# Tuning a nanobody against a Thauera baseplate assembly protein

Target, the Thauera baseplate assembly protein: MSERYYGKYRGMVLNNIDPMQQGRLQVQVPDVAGLAPASWAMPCVPIAGLQNGMVALPVIGSGVWIEFEQGNPEFPIWVGCFWGSAAEIPALALATPPGLPAITFQTPLQNGLTISDLPGPTGGIMLKSATGATLIVNDTGIYIQNGKGASITLLGPSVTINNGALMVT

Starting nanobody: EVQLVESGGGQVETGGSLRLSCQASGSLLNLKFIAWFRQRPGKEREFVATIRVKDDSTTYGSSVKGRFTISRDNAKSTVYLQMNSLKPEDTAVYYCYAMSRYGYSWGQGTQVTVSS

Modelled complex:
């Protein structure tokens, strides 16, 4: 008599290098008795298809939400993730004050992208490298800088390179 | 959120043994499972072993199965990793990990170095 497992179960990523290259995760699901801990869960992603879709794999040790196809424990699906604590929240997401909308993508070494409703020269859309290079696009201008003294800034009708070494109006 | 502190790392010769300890800040009975991971030099973090709190069932990574044993002592709120027949490729920082119904936590890690 097979037991059925409906709803979401907490899982943990054991391995994210799928030998079939289909975005599967090897997971541990502690609340499912008898499930092999090495089960490969199929991805549930927002968009997939021929040469089309989103690829974003959780890192090893990440918390993941697991469901089972029609409750069958032989067919796990990973359907989302959760942070283990506040310490895991991307630092780039915290740069926008509470209450202002922002959407952030960040990898563990803190390369990232944020789209923020924060106004002003440091707000808006930002690409940031782990070493501090940025490209910022917002309501005041476009700001490119490499964190080592080189810059390109577009303000109004003017393009400024290296703080005035070359200016084009 | 549970705090985890690892200890017992150090240097050991090939073929030797070490026992790692992970002290939890609260009762182990409040957890769903406890695990050990490791990060070898220049490699991604990898799974080593788990113990499920409900029934003490254990799972091991393929590279350590038969050589490593995970266990726990509820009275001391401590989880152990007994590492036998150590090899140079076992050189890594070893991390304790625990998951509860509220989230999960990592320890700070302990260095294990296996010399030739």
């Amino acid at each position: 008599m097979s037991e059925r497992y409906y709803g979401k179960y907490r899982g943990m990523v054991l391995n994210n290098i799928d030998p079939m290259q289909q975005g599967r995760l090897q997971v541990q699901v502690p609340d499912v008795a008898g499930l092999a801990p090495a089960s490969w869960a199929m991805p549930c992603v927002p968009i997939a298809g021929l040469q089309n879709g989103m690829v974003a794999l959780p890192v090893i040790g990440s918390g993941v939400w697991i469901e089972f196809e029609q409750g069958n424990p032989e067919f796990p699906i990973w359907v989302g993730c959760f942070w283990g604590s506040a310490a895991e929240i991307p630092a780039l997401a915290l740069a926008t004050p509470p209450g202002l909308p922002a959407i952030t993508f960040q990898t563990p070494l803190q390369n990232g992208l944020t789209i923020s409703d924060l106004p002003g020269p440091t707000g808006g859309i930002m690409l940031k490298s782990a070493t501090g290079a940025t490209l910022i696009v917002n309501d005041t201008g476009i700001y490119i800088q490499n964190g080592k003294g080189a810059s390109i800034t577009l303000l109004g009708p003017s393009v400024t390179i290296n703080n005035g070494a070359l200016m084009v109006t | 959120e549970v705090q985890l502190v690892e200890s017992g790392g150090g240097q050991v010769e090939t073929g030797g043994s070490l026992r790692l300890s992970c002290q939890a800040s609260g009762s182990l009975l409040n957890l769903k499972f406890i695990a050990w991971f490791r990060q070898r030099p220049g490699k991604e973090r990898e799974f080593v072993a788990t113990i499920r709190v409900k029934d003490d069932s254990t799972t091991y990574g393929s590279s350590v199965k038969g050589r490593f044993t995970i266990s726990r002592d509820n009275a001391k709120s401590t989880v152990y990793l007994q590492m036998n027949s150590l090899k140079p490729e076992d050189t890594a920082v070893y991390y304790c990990y625990a998951m509860s119904r509220y989230g999960y936590s990592w320890g700070q890690g302990t260095q294990v170095t296996v010399s030739s």

The site spans target strands carrying R10, M12, L14, Q28 and G61–G63, plus loops around P30 and F82–G84. The nanobody's CDR1 and CDR2 sit near target P30, while CDR3 reaches from target M12 toward G84. Numbering is sequential along each chain and follows no antibody scheme.

The structures here are computed, so every effect on binding is a prediction rather than a measurement. Each mutant is compared with the baseline, meaning the best design so far.

## CDR1 and CDR2 around target P30

The first mutant combines L29→S in CDR1 with R52→I in CDR2. L29 has no stable contact, while R52 rests on target P30 and hydrogen-bonds to its backbone. Predicted affinity rises, and both changes are kept. I52 gives up the bond but lies against target Q28 and P30, and S29 stays off the interface. Either change could be responsible.

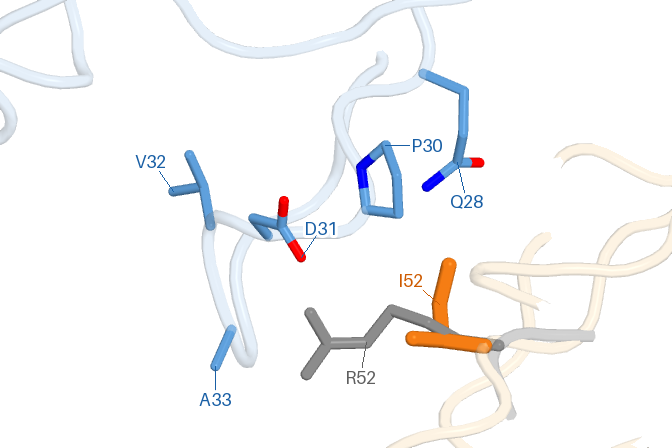
R52→I beside target Q28 and P30–A33, with the old side chain gray, the new one orange and target residues blue. The close-ups each come from a single predicted structure, whose polar contacts are dashed; the discussion ignores those that don't recur across predictions.

Next come K32→D in CDR1 and G103→T in CDR3. K32 forms a salt bridge with target D31, and G103 grazes target R10 and G84. Predicted affinity falls sharply. D32 puts a negative charge beside target D31, so attraction probably becomes repulsion, though T103 may contribute too.

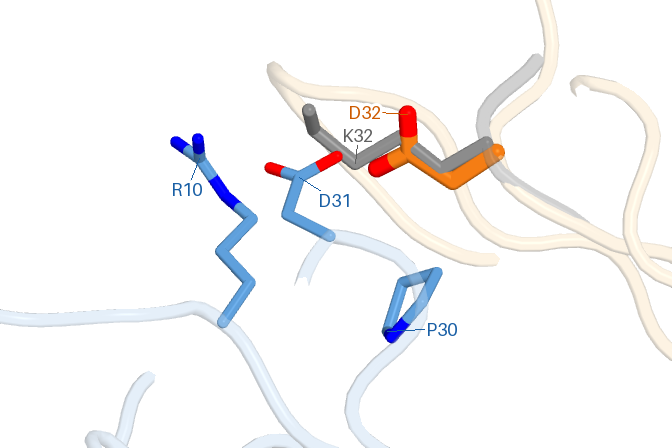
K32→D with target R10, P30 and D31.

F33→L in CDR1 arrives with I52→R and S57→E in CDR2. F33 touches target M12 and P30, I52 touches target Q28 and P30, and S57 has no lasting partner. Predicted affinity rises, making this the baseline. L33 adds target Q28, R52 recovers its backbone bond, and E57 bonds to the backbone of target G34. Better packing and added hydrogen bonding are both plausible causes.

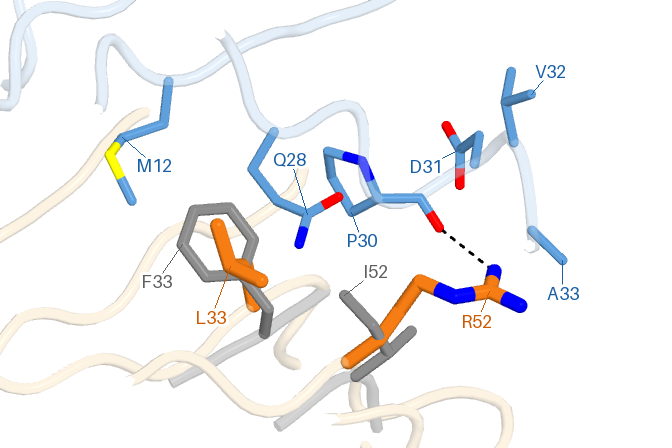
F33→L and I52→R with target M12, Q28 and P30–A33.

L33→A shortens the side chain lying across target M12, Q28 and P30, while G103→I enlarges the residue near target R10 and G84. The result is a large fall in predicted affinity. A33 reaches only target P30, and I103 merely brushes target G84 and S85. Lost hydrophobic coverage is a likely cost, as is lost glycine flexibility.

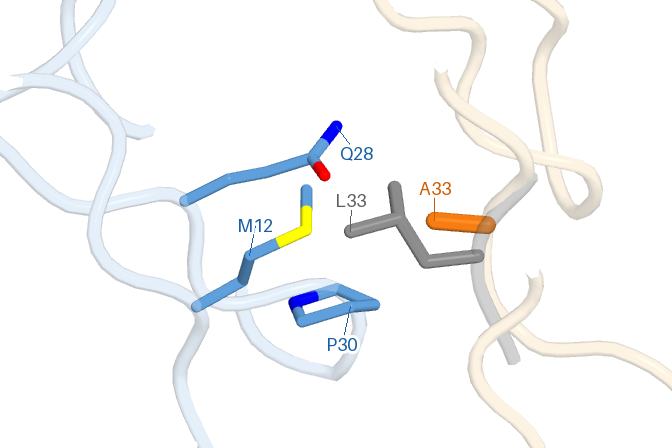
L33→A with target M12, Q28 and P30.

## CDR3 along target R10 and G84

Another mutant carries K32→R, R101→Y and Y104→F. K32 pairs with target D31, and R101's backbone bonds to target R10. Y104 nestles among target S62, G63, F82–G84 and E88. Predicted affinity falls. F104 keeps the packing but, lacking a hydroxyl, loses hydrogen bonds to target E88 and the G63 backbone. Y101 loses its bond, and R32 keeps the salt bridge but nears the positive target R10. Each could hurt.

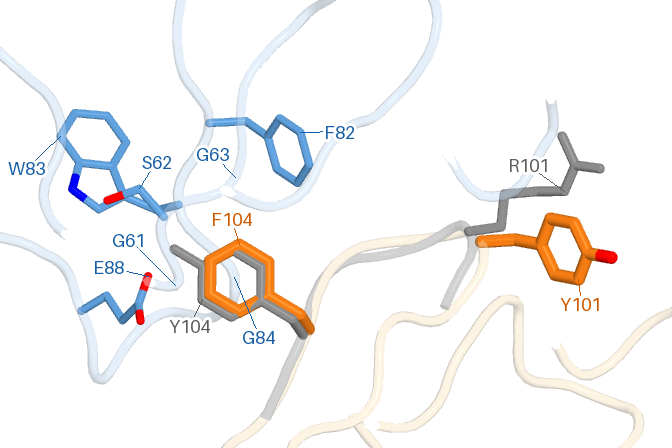
Y104→F and R101→Y with target G61–G63, F82–G84 and E88.

D55→Q in CDR2 is tried with R101→Y and Y102→A. D55 skims target A33, R101 has its backbone bond, and Y102 skims target R10 and G84. Here predicted affinity falls. Y101 keeps the bond and Q55 gains one to the backbone of target P30, but E57 releases target G34 and binder Y97 packs less against target G61. These indirect losses may outweigh the gain.

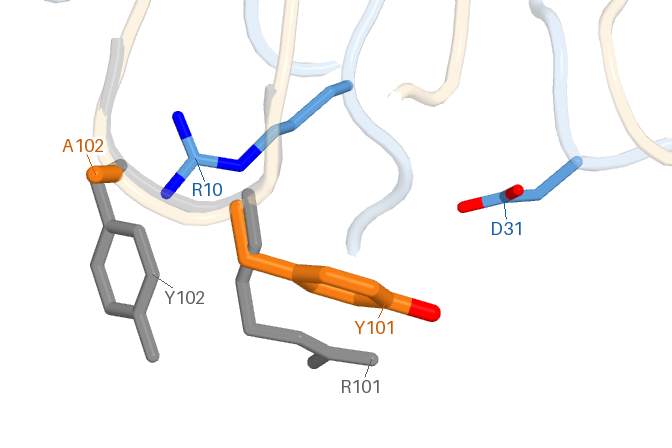
R101→Y and Y102→A with target R10 and D31.

## CDR2 and the target's V29–L35 loop

I34→V in CDR1 joins V53→N and E57→S in CDR2. Of the old residues, only E57 holds the target, through the G34 backbone. Predicted affinity rises, and all three changes carry forward. None of the new residues makes a stable contact, so the effect is probably indirect. Binder A35 now meets target M12, and R52 trades its bond to target P30 for bonds to Q28 and the backbone of V29, V32 and L35.

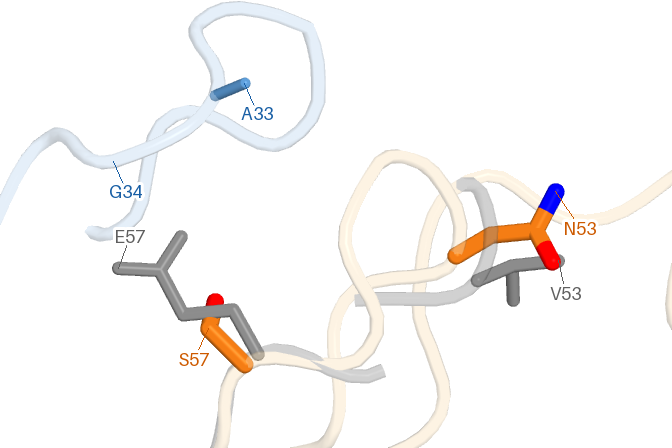
E57→S and V53→N with target A33 and G34.

R52→F replaces that arginine, and Y97→W replaces a CDR3 residue lying on target M12 and G61. Predicted affinity falls. F52 touches target Q28 and P30 but cannot donate arginine's hydrogen bonds. W97 keeps a bond to the target G61 backbone while losing packing there. Since isoleucine was tolerated at 52 earlier, arginine's value may depend on its surroundings.

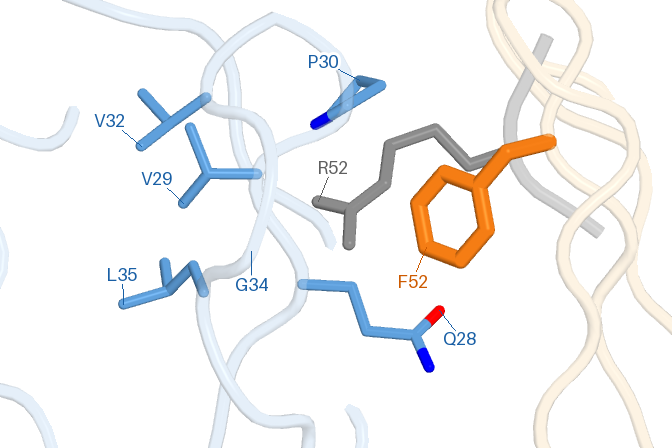
R52→F with target Q28, V29, P30, V32 and L35.

The next pair is K54→S in CDR2 and G103→R. K54 lies against target D31 and A33 and bonds to the D31 backbone, while G103 makes only glancing contacts. Predicted affinity falls steeply. S54 just grazes target P30, and R103 just grazes target G84. Serine seems too short to replace lysine, and arginine may distort CDR3.

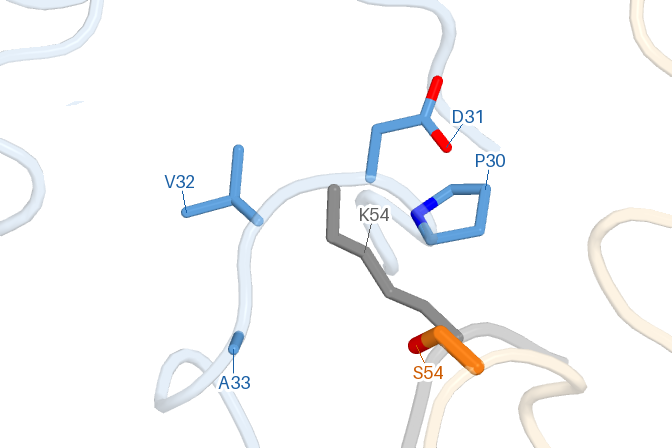
K54→S with target P30–A33.

N53→T, S57→E and T58→K all alter CDR2 residues without persistent target contacts. Predicted affinity falls. E57 only brushes target G34 this time, and R52 loses its bond to target Q28 while regaining the P30 backbone. The changed residues' own contacts explain little, so a shift in the loop is possible.

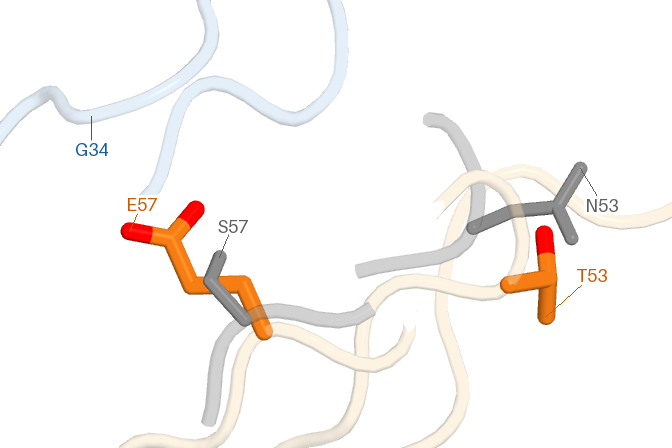
S57→E and N53→T with target G34.

A35→N in CDR1 accompanies K54→L and D55→Y. A35 touches target M12, while K54 and D55 bond to the backbone of target D31 and G34, respectively. A large fall in predicted affinity follows. L54 and Y55 keep their packing but lose those bonds, and N35 hardly reaches target M12. A polar amide may also suit that greasy spot poorly.

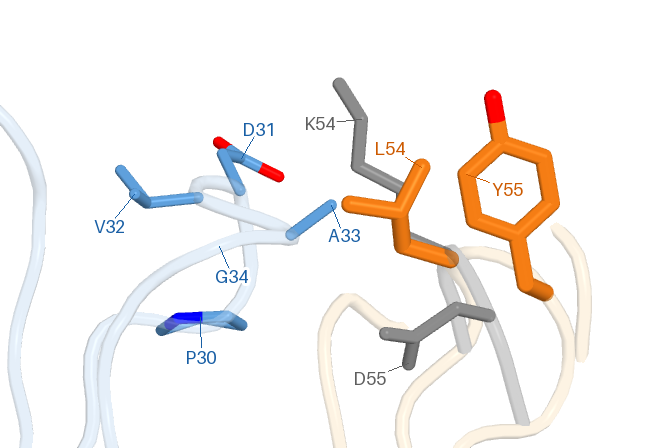
K54→L and D55→Y with target P30–G34.

## CDR3 from target M12 to E88

Y97→I and Y102→T replace two CDR3 tyrosines. Y97 covers target M12 and G61 and bonds to the G61 backbone, whereas Y102 lightly touches target R10 and G84. Predicted affinity falls. I97 retains only target M12. As with tryptophan, reduced contact with target G61 is a reasonable suspect.

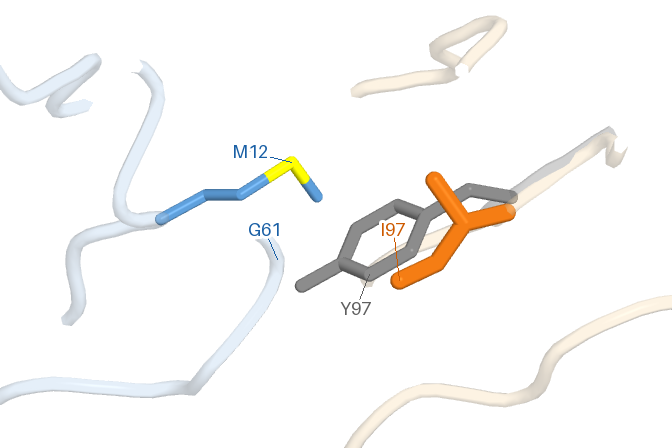
Y97→I with target M12 and G61.

K32→Y, D55→S and Y104→M change the residues that engage target D31, G34 and the G63/E88 region, respectively. Predicted affinity falls a long way. The salt bridge disappears, S55 loses touch with the target, and M104 keeps its backbone bond to target G84 but no longer reaches S62, W83 or E88. The cost is probably shared.

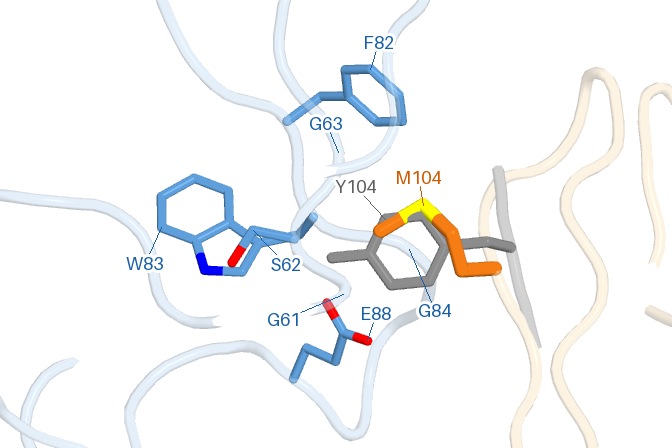
Y104→M with target G61–G63, F82–G84 and E88.

N53→V is combined with M99→L and Y102→R in CDR3. N53 has no steady partner, M99 rests on target M12, and Y102 skims the surface. Predicted affinity falls markedly. L99 moves to target P30 and F82, and neither V53 nor R102 holds a contact. Binder A35 and T50 also leave target M12, suggesting that uncovering this methionine is costly.

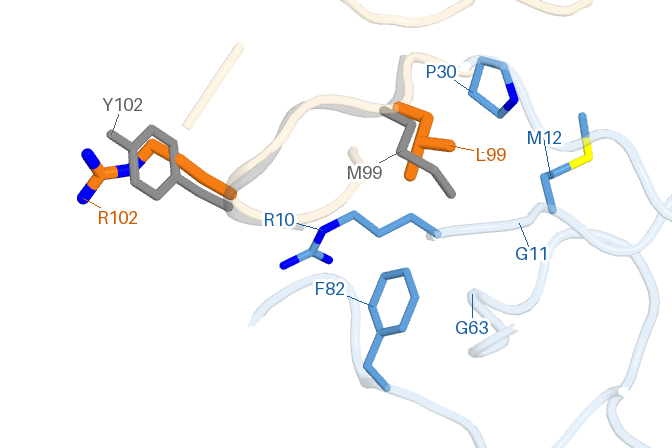
M99→L and Y102→R with target R10–M12, P30 and F82.

R101→G and G103→T alter the residue whose backbone bonds to target R10 and the glycine near target G84. Predicted affinity falls. G101 preserves the bond and T103 adds one to the target G84 backbone, so local contacts do not explain the result. Altered loop flexibility might.

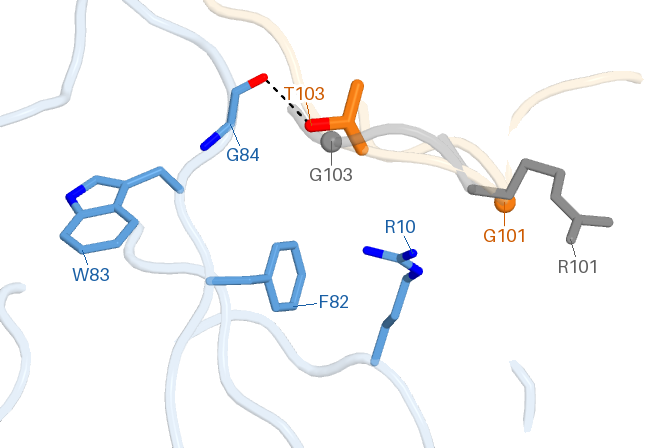
G103→T and R101→G with target R10 and F82–G84.

## The whole interface

The best design is the seventh mutant, with predicted affinity far above the start and a confidently modeled interface. Its net changes are L29→S, F33→L, I34→V and V53→N, since positions 52 and 57 return to their starting residues.

Final nanobody: EVQLVESGGGQVETGGSLRLSCQASGSLSNLKLVAWFRQRPGKEREFVATIRNKDDSTTYGSSVKGRFTISRDNAKSTVYLQMNSLKPEDTAVYYCYAMSRYGYSWGQGTQVTVSS

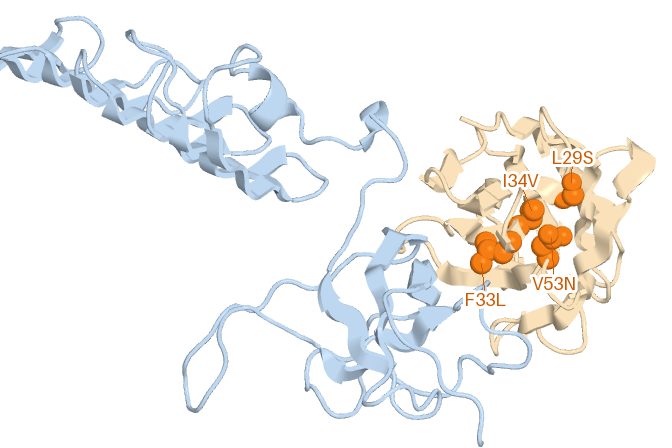
The final complex, with the target pale blue, the binder pale orange and side chains that differ from the start as orange spheres.

Every mutant bundles changes, so preferences at single positions remain inferences. The predictions favor hydrophobic coverage of target M12 by binder L33, A35, F37, Y97 and M99, with framework F47 and W106 covering target L14 and G61. They favor tyrosine at binder 97 and 104, where a ring can pack while its hydroxyl hydrogen-bonds.

Along the target's V29–L35 loop, the models prefer polar binder residues: K32 for the salt bridge to target D31, and R52, K54 and D55 for bonds to the target backbone. They argue against an acid at binder 32, a tiny side chain at 33, and replacing the hydrogen-bonding groups at 54 and 55. Binder G103 also looks best left alone: it makes little contact, yet every mutant that replaces it has lower predicted affinity.